Tuning an antibody against a CopC domain protein

The target is a CopC domain-containing protein from a Candidatus Rokubacteria bacterium, and the sequence used may be just one domain of it. The site combines strand residues with nearby loops.

Target sequence: MTALVLLPVEVGAHAFVRRTEPRMSANLAESPSQVRIWFDGPVERMYLDVRVESEDKRRVDKTDARLNPDDDTLVEVGLPRLPPGRYRVFWSVVARDGHKREGSFSFLVK

Starting antibody Fv, with its heavy and light variable domains: VH: EVQLQQSGAELVRAGSSVKMSCKASGYTFTVSSINWVKQRPGQGLEWIGYILPKHDFIKYNEKFKGKTTLTVDKSSSTAYMQLRSLTSEDSAVYFCARDELNSKYTAMEYWGQGTTLTVSS VL: DIQMTQTTSSLSASLGDRVTISCRASQDINNYLNWYQQKPDGTVKLLIYYASKLHSGVPSRFSGSGSGTDYSLTISNLEQEDIATYFCQQNLSARQTFGGGTKLEIK

Computed backbone of the complex, before any changes:
Amino acid sequence: MTALVLLPVEVGAHAFVRRTEPRMSANLAESPSQVRIWFDGPVERMYLDVRVESEDKRRVDKTDARLNPDDDTLVEVGLPRLPPGRYRVFWSVVARDGHKREGSFSFLVK
Amino acid sequence: EVQLQQSGAELVRAGSSVKMSCKASGYTFTVSSINWVKQRPGQGLEWIGYILPKHDFIKYNEKFKGKTTLTVDKSSSTAYMQLRSLTSEDSAVYFCARDELNSKYTAMEYWGQGTTLTVSS
Amino acid sequence: DIQMTQTTSSLSASLGDRVTISCRASQDINNYLNWYQQKPDGTVKLLIYYASKLHSGVPSRFSGSGSGTDYSLTISNLEQEDIATYFCQQNLSARQTFGGGTKLEIK
Repeated sequence: MTALVLLPVEVGAHAFVRRTEPRMSANLAESPSQVRIWFDGPVERMYLDVRVESEDKRRVDKTDARLNPDDDTLVEVGLPRLPPGRYRVFWSVVARDGHKREGSFSFLVK
Repeated sequence: EVQLQQSGAELVRAGSSVKMSCKASGYTFTVSSINWVKQRPGQGLEWIGYILPKHDFIKYNEKFKGKTTLTVDKSSSTAYMQLRSLTSEDSAVYFCARDELNSKYTAMEYWGQGTTLTVSS
Repeated sequence: DIQMTQTTSSLSASLGDRVTISCRASQDINNYLNWYQQKPDGTVKLLIYYASKLHSGVPSRFSGSGSGTDYSLTISNLEQEDIATYFCQQNLSARQTFGGGTKLEIK
């Protein structure tokens, strides 16, 4: 007889990515107008960044990353019309509990 | 009592660099960001950028990104701003200001007295 | 960048007057709008945050209002110490911008 041992989940968990648009590693037929990242908890409005780079390491986002004013778990950054190619999203946030988190993911246009 | 004490006035030649300071006291330096703001004579306020010392989290106004470098010395609770390749357009009063309140309600609650920079040719 | 416009660059009023200073944003800033006072000696103080919230220690004759793109600072019962330049500022995001300022003089 094997007992399942559940490890305690820390209440007030750090902001982990719950969802993205574009989805991680997505192949897109059309250039997205923005990147949206949903975290599993609230993040600090003023201490965040999202940048998008093309394959040649050039920054292509509109430098307007912000916390959605109606959803304190949602970070957004605008994009111009992007040519076909592979893009990498780099993000950093400070969670409400004070911990800094960062990560990256990619998507392909066309 | 929160205080931000800025370094004294500077007279420098065009083409050189300057580094000015903002010494903070009366609060936990690492957990609040320090903003820098430019004001040319007879003109309005222009946000340069901020630095959050706890994480070395830095944000620049794009206009100033190649002009300025923001740093901190946590041991002395001092923020620094360096301006490079100075021209007459850099002659201004420069303020440091601390963000406070909370993540929902943020504003530049406390301001330093300003540092006057004069760039001569 | 979000442009903040204060169309009135200077304003004269009499002691005891009610004065309204306007500020317009180039897009909806969701009440993330602060007001600052700069005295003639150059010192700067926060007056109002989040469009309408009075900062601690600021006289109650100051009030803020507005939403969306249009915001106002009102000074009731104008006093001599209110001679200053008033700036609005948006901080919807970390890329903050100020209005051009409105200089208030007393006749």

Residues are numbered sequentially along each chain, not by an antibody convention. On the target, the site covers Arg45 to Asp49, Arg51, loop residues between Arg59 and Pro69, and strand residues between Ser92 and Lys100. All structures and binding effects here are predicted by computation, and none has been measured. Each step starts from the best design so far.

What happens when heavy Y50E and heavy S103P are made together? The calculation strongly disfavors the pair, and the starting design stays. Heavy Tyr50 hydrogen-bonds to the backbone of target Met46 and rests against target Tyr47, while heavy Ser103 only grazes target Glu44 and Arg96. The variant cannot be placed reliably, so its contacts are unknown. Losing the aromatic ring is a plausible cause, but proline could also distort CDR-H3.

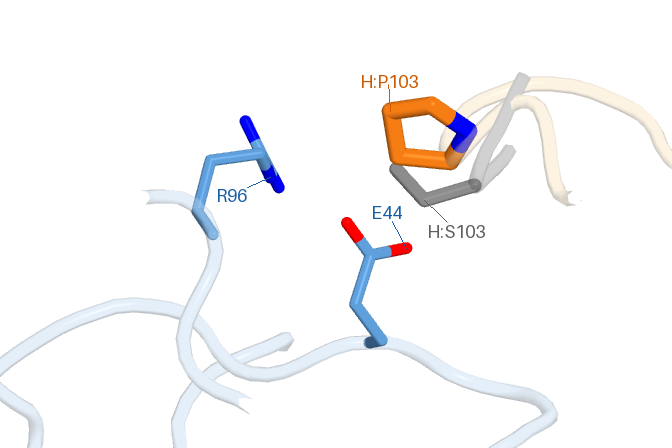
Heavy S103P is overlaid on the earlier pose near target Glu44 and Arg96, with the old side chain gray, the new one orange and target residues blue. Here and below, any dashes link polar atoms that lie close in one sampled model; the discussion ignores those that don't recur across predictions.

How does heavy S33D fare alongside heavy L52I? The modelled interaction gets much weaker, so neither change is kept. Both original residues touch target Tyr47, and the serine also hydrogen-bonds to it. No dependable model of the new complex emerges. A charge beside that ring could be costly, as could isoleucine's different branching.

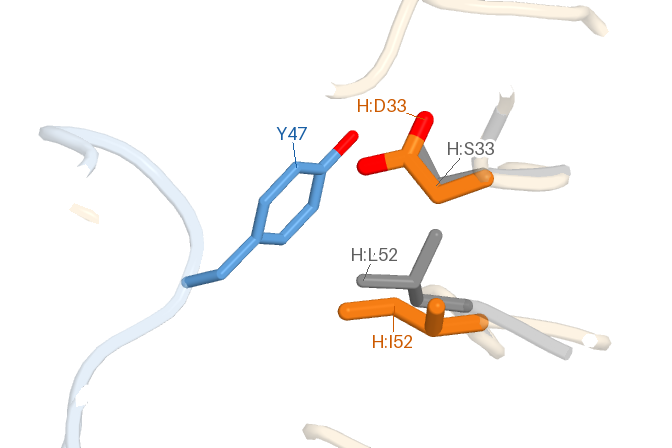
Heavy S33D and L52I are superimposed on the earlier pose beside target Tyr47.

What comes of combining heavy S33P with light L92I? This pair is heavily disfavored by the calculation and is dropped. Proline still touches target Tyr47 but cannot supply the serine's hydrogen bond. Light residue 92 trades packing against target Arg66 for a backbone hydrogen bond to target Arg45, and heavy Lys59 comes near the similarly charged target Arg59. The missing hydroxyl may matter, though this step does not isolate it.

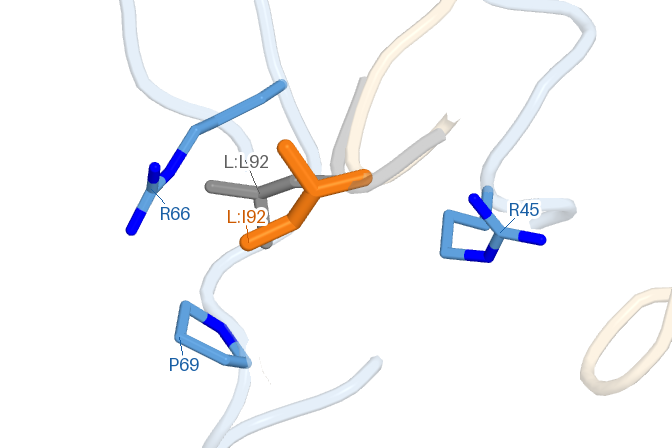
Light L92I is shown with target Arg45, Arg66 and Pro69.

What is the effect of heavy F57V with light A94L? Predicted binding weakens greatly, and both are discarded. Heavy Phe57 spans target Tyr47, Leu48, Ser92, Val94 and Lys100, whereas light Ala94 hardly reaches target Met46. The variant's placement is too uncertain to read contacts from. Valine is probably too small to cover the ring's patch, although crowding by the new leucine is also possible.

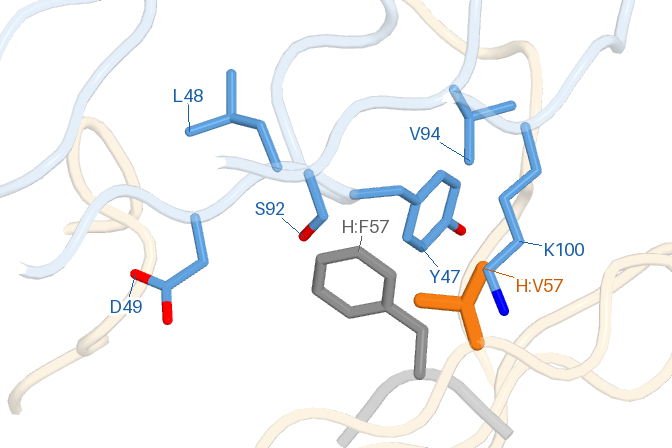
Heavy F57V appears among target Tyr47, Leu48, Asp49, Ser92, Val94 and Lys100.

What does light S93Q do? The modelled interaction stays about the same, so serine remains. Glutamine leans on target Asp64 instead of Arg66. Heavy Glu62 gains a salt bridge to target Arg59, light Ala94 gains a backbone hydrogen bond with target Ala65, and target Arg45 switches its hydrogen bond from light Asn91 to light Tyr32. The rearrangement brings no evident net benefit.

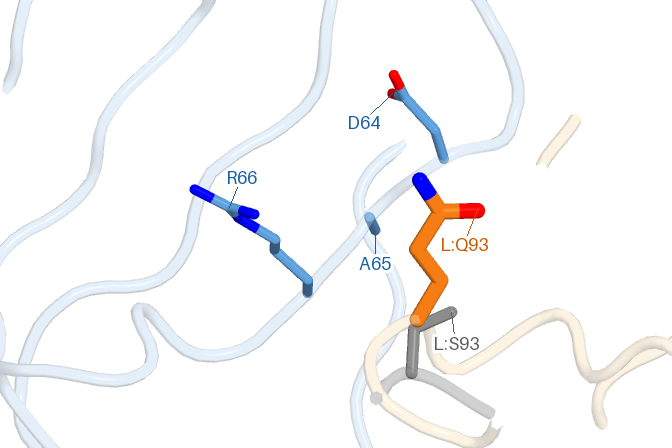
Light S93Q is drawn beside target Asp64, Ala65 and Arg66.

How does the design respond to heavy D99M plus light Y32M? The modelled interaction gets stronger, making this the best design so far. In CDR-H3, Asp99 scarcely meets target Tyr47, but methionine lies against both Met46 and Tyr47, and its backbone hydrogen-bonds to the latter. Light Met32 keeps the contact with target Arg45 and adds Pro69. Elsewhere, heavy Glu62 pairs with target Arg59 and heavy Leu101 touches target Glu44, though heavy Lys65 nears the positive target Arg51. A nonpolar side chain plausibly suits Met46 and Tyr47 better than a carboxylate, but either change could be responsible.

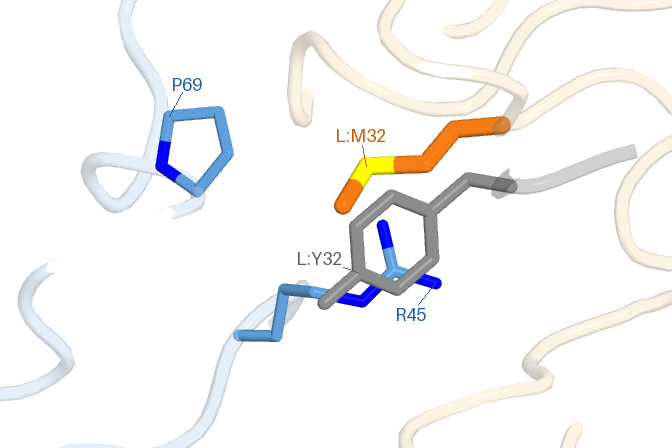
Light Y32M is shown with target Arg45 and Pro69.

Where does heavy S33T lead? It is strongly disfavored by the calculation, and serine is retained. Threonine touches target Tyr47 without hydrogen-bonding to it. Heavy Met99 also loses its packing and hydrogen bond with that tyrosine, and heavy Phe57 loses target Val93. There seems to be little tolerance here even for an added methyl group.

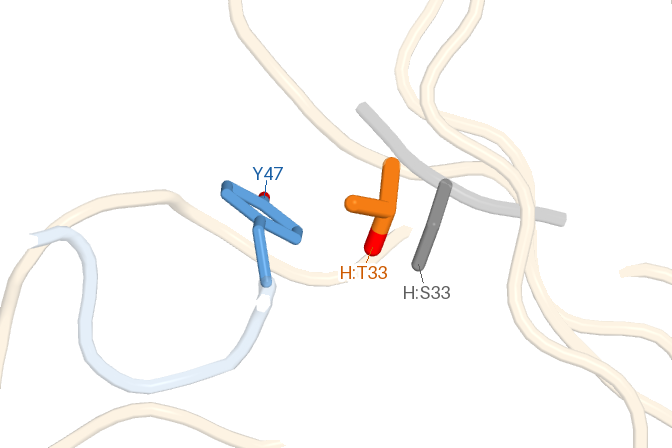
Heavy S33T is seen next to target Tyr47.

What follows from heavy L52G together with heavy T106M? The modelled interaction becomes far weaker, and the pair is set aside. Glycine offers target Tyr47 a backbone hydrogen bond in place of leucine's packing. Methionine touches target Arg45 and Met46 but loses threonine's hydrogen bond to Arg45. Heavy Ser33 also parts from target Tyr47, and heavy His55 from target Val94. Removing the leucine may loosen the enclosure around Tyr47, though the two changes cannot be separated.

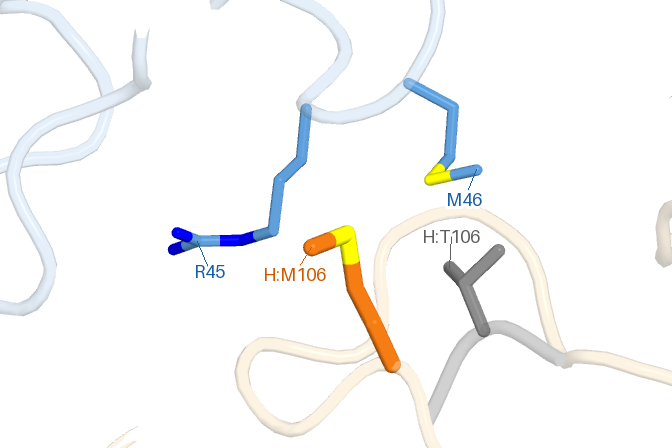
Heavy T106M is pictured with target Arg45 and Met46.

How does heavy H55L compare? The calculation favors it, and it joins the best design so far. In CDR-H2, histidine contacts target Val94, Gly98 and Lys100 and hydrogen-bonds to the Gly98 backbone. Leucine keeps only the packing on Val94 and Gly98, so the contacts alone do not explain the gain. Perhaps a nonpolar side chain is cheaper to bury against valine than a polar ring.

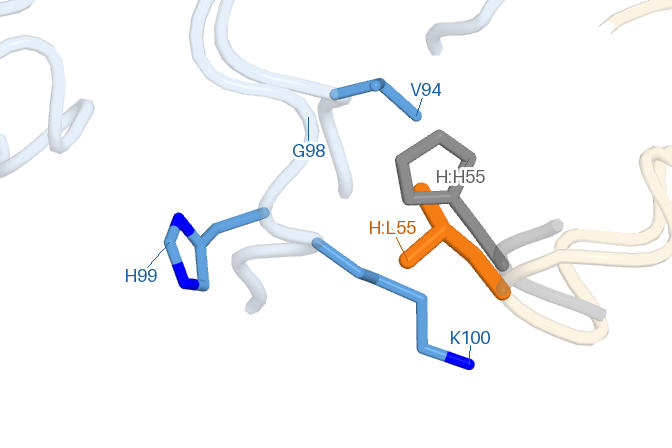
Heavy H55L is shown with target Val94, Gly98, His99 and Lys100.

What results from heavy K59R? The modelled interaction gets weaker, so lysine stays. Arginine preserves the salt bridge to target Asp49, presses against that residue and adds a hydrogen bond to target Ser92. Further hydrogen bonds link the heavy Leu55 backbone to target Lys100 and light Asp1 to target Thr63. These gains leave the decline unexplained: more contacts need not mean a better design.

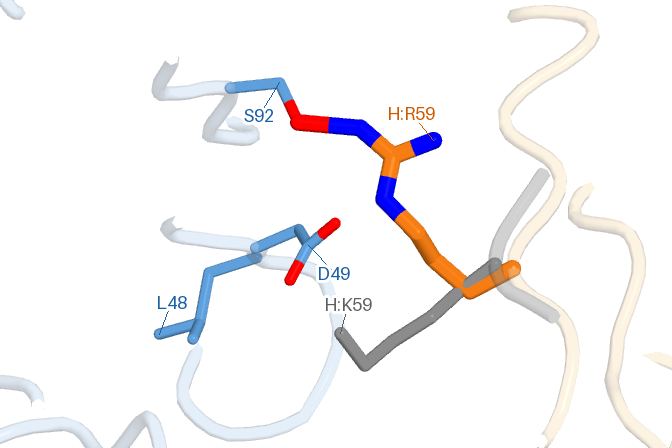
Heavy K59R appears beside target Leu48, Asp49 and Ser92.

What if the change is heavy S33M? It is disfavored by the calculation and is not adopted. Methionine reaches target Met46 as well as Tyr47 but gives up the hydrogen bond. Heavy Met99 loses target Met46 and heavy Phe57 loses target Ser92 and Val93, while the light chain gains contacts with target Thr63 and Asp64. Together with the threonine result, this suggests that the position needs both small size and a well-placed hydroxyl.

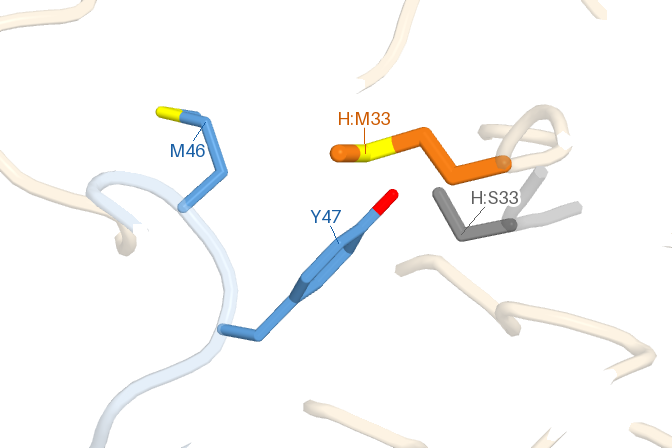
Heavy S33M is drawn with target Met46 and Tyr47.

How do heavy T106L and light M32Y perform together? They strengthen the modelled interaction, and both are carried forward. Leucine sits against target Met46, as threonine does. The restored light Tyr32 keeps target Arg45 but not Pro69, and heavy Glu100 loses a backbone hydrogen bond to target Tyr47. No new contact accounts for the gain. Leucine may be a better nonpolar partner for Met46, or the tyrosine ring may suit Arg45 better.

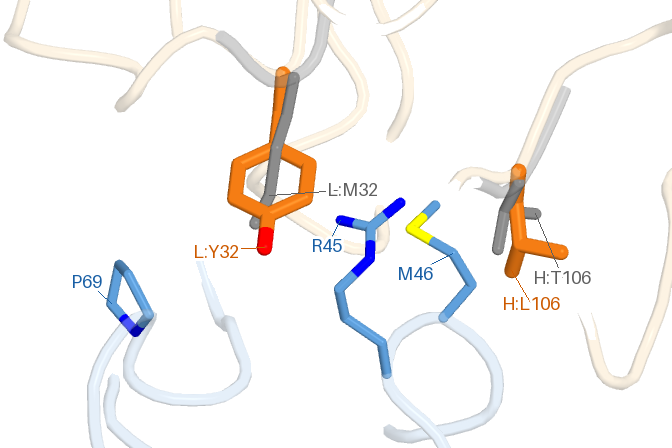
Light M32Y and heavy T106L are shown with target Arg45, Met46 and Pro69.

What does the calculation make of light A94S? Predicted binding is essentially unchanged, and alanine stays. Serine retains the packing on target Leu48 and the backbone hydrogen bond with Ala65, adding contact with Met46 and a hydrogen bond to the Leu48 backbone. Heavy Lys59 and light Ser93 also gain hydrogen bonds to the target backbone. The cost of stripping water from these polar groups may cancel their benefit.

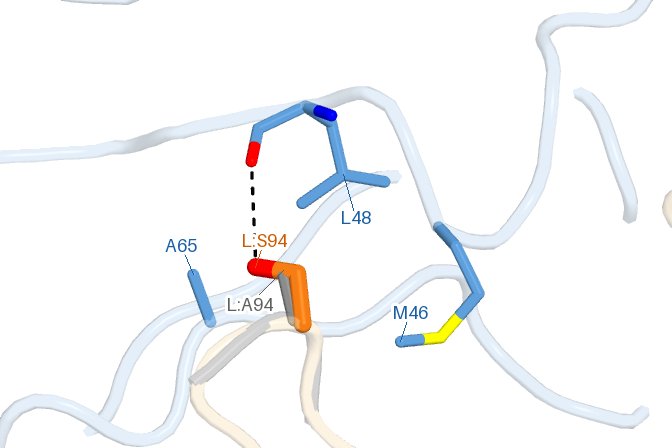
Light A94S appears with target Met46, Leu48 and Ala65.

How does light R95S turn out? It is favored by the calculation and enters the best design so far. Both arginine and serine merely brush target Thr63. Light Ser93 gains a hydrogen bond to the backbone of target Ala65, light Asp1 swaps its backbone hydrogen bond to Thr63 for packing, and heavy Lys65 approaches the positive target Arg59. Removing a bulky, little-used charge may let CDR-L3 settle, though the contacts offer only modest evidence.

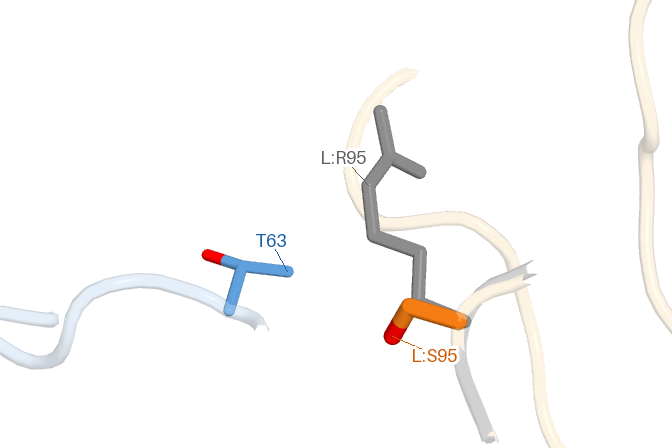
Light R95S is seen near target Thr63.

What happens with heavy L106F? The modelled interaction holds roughly steady, so leucine is kept. Phenylalanine extends the contact from target Met46 to Arg45 and Tyr47 as well. Leucine apparently provides the useful packing already.

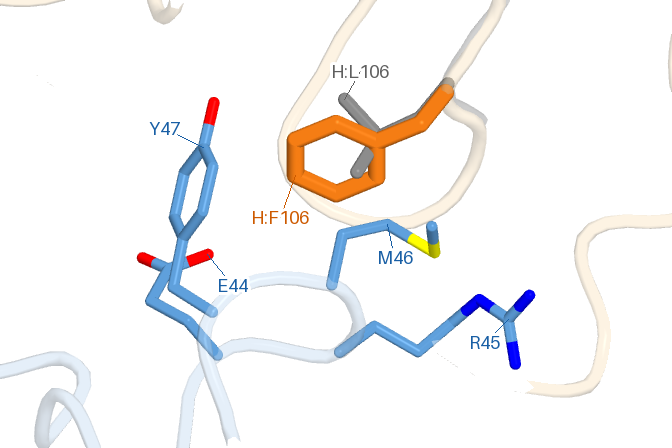
Heavy L106F is shown with target Glu44, Arg45, Met46 and Tyr47.

The best design overall carries heavy H55L, D99M and T106L and light R95S, with light position 32 back at its original tyrosine. Its modelled interaction is far stronger than the starting design's, and its interface is predicted with confidence.

Final sequences: VH: EVQLQQSGAELVRAGSSVKMSCKASGYTFTVSSINWVKQRPGQGLEWIGYILPKLDFIKYNEKFKGKTTLTVDKSSSTAYMQLRSLTSEDSAVYFCARMELNSKYLAMEYWGQGTTLTVSS VL: DIQMTQTTSSLSASLGDRVTISCRASQDINNYLNWYQQKPDGTVKLLIYYASKLHSGVPSRFSGSGSGTDYSLTISNLEQEDIATYFCQQNLSASQTFGGGTKLEIK

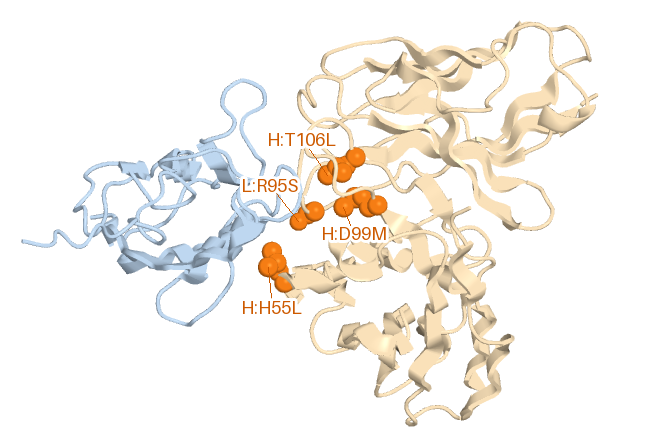
The whole final complex has the target in pale blue and the binder in pale orange, with side chains that differ from the start as orange spheres.

The predictions favor a close, largely nonpolar enclosure around target Met46 and Tyr47, formed by heavy Tyr50, Leu52, Met99 and Leu106, although the evidence for these comes mostly from paired changes. The clearest preference is for serine at heavy 33, hydrogen-bonded to Tyr47, since every variant replacing it fares worse. Over the strand surface around target Val94, the favored design has aromatic heavy Phe57 and nonpolar heavy Leu55. Opposite target Asp49, lysine is preferred to arginine at heavy 59.

On the light chain, the favored design sets Tyr32 against target Arg45 and small residues at 93 to 95 along the target loop around Ala65. The predictions argue against enlarging heavy Ser33 and, less directly, against stripping the large side chains from heavy 50, 52 and 57. They give no reason to add bulk or hydrogen bonds simply to gain contacts.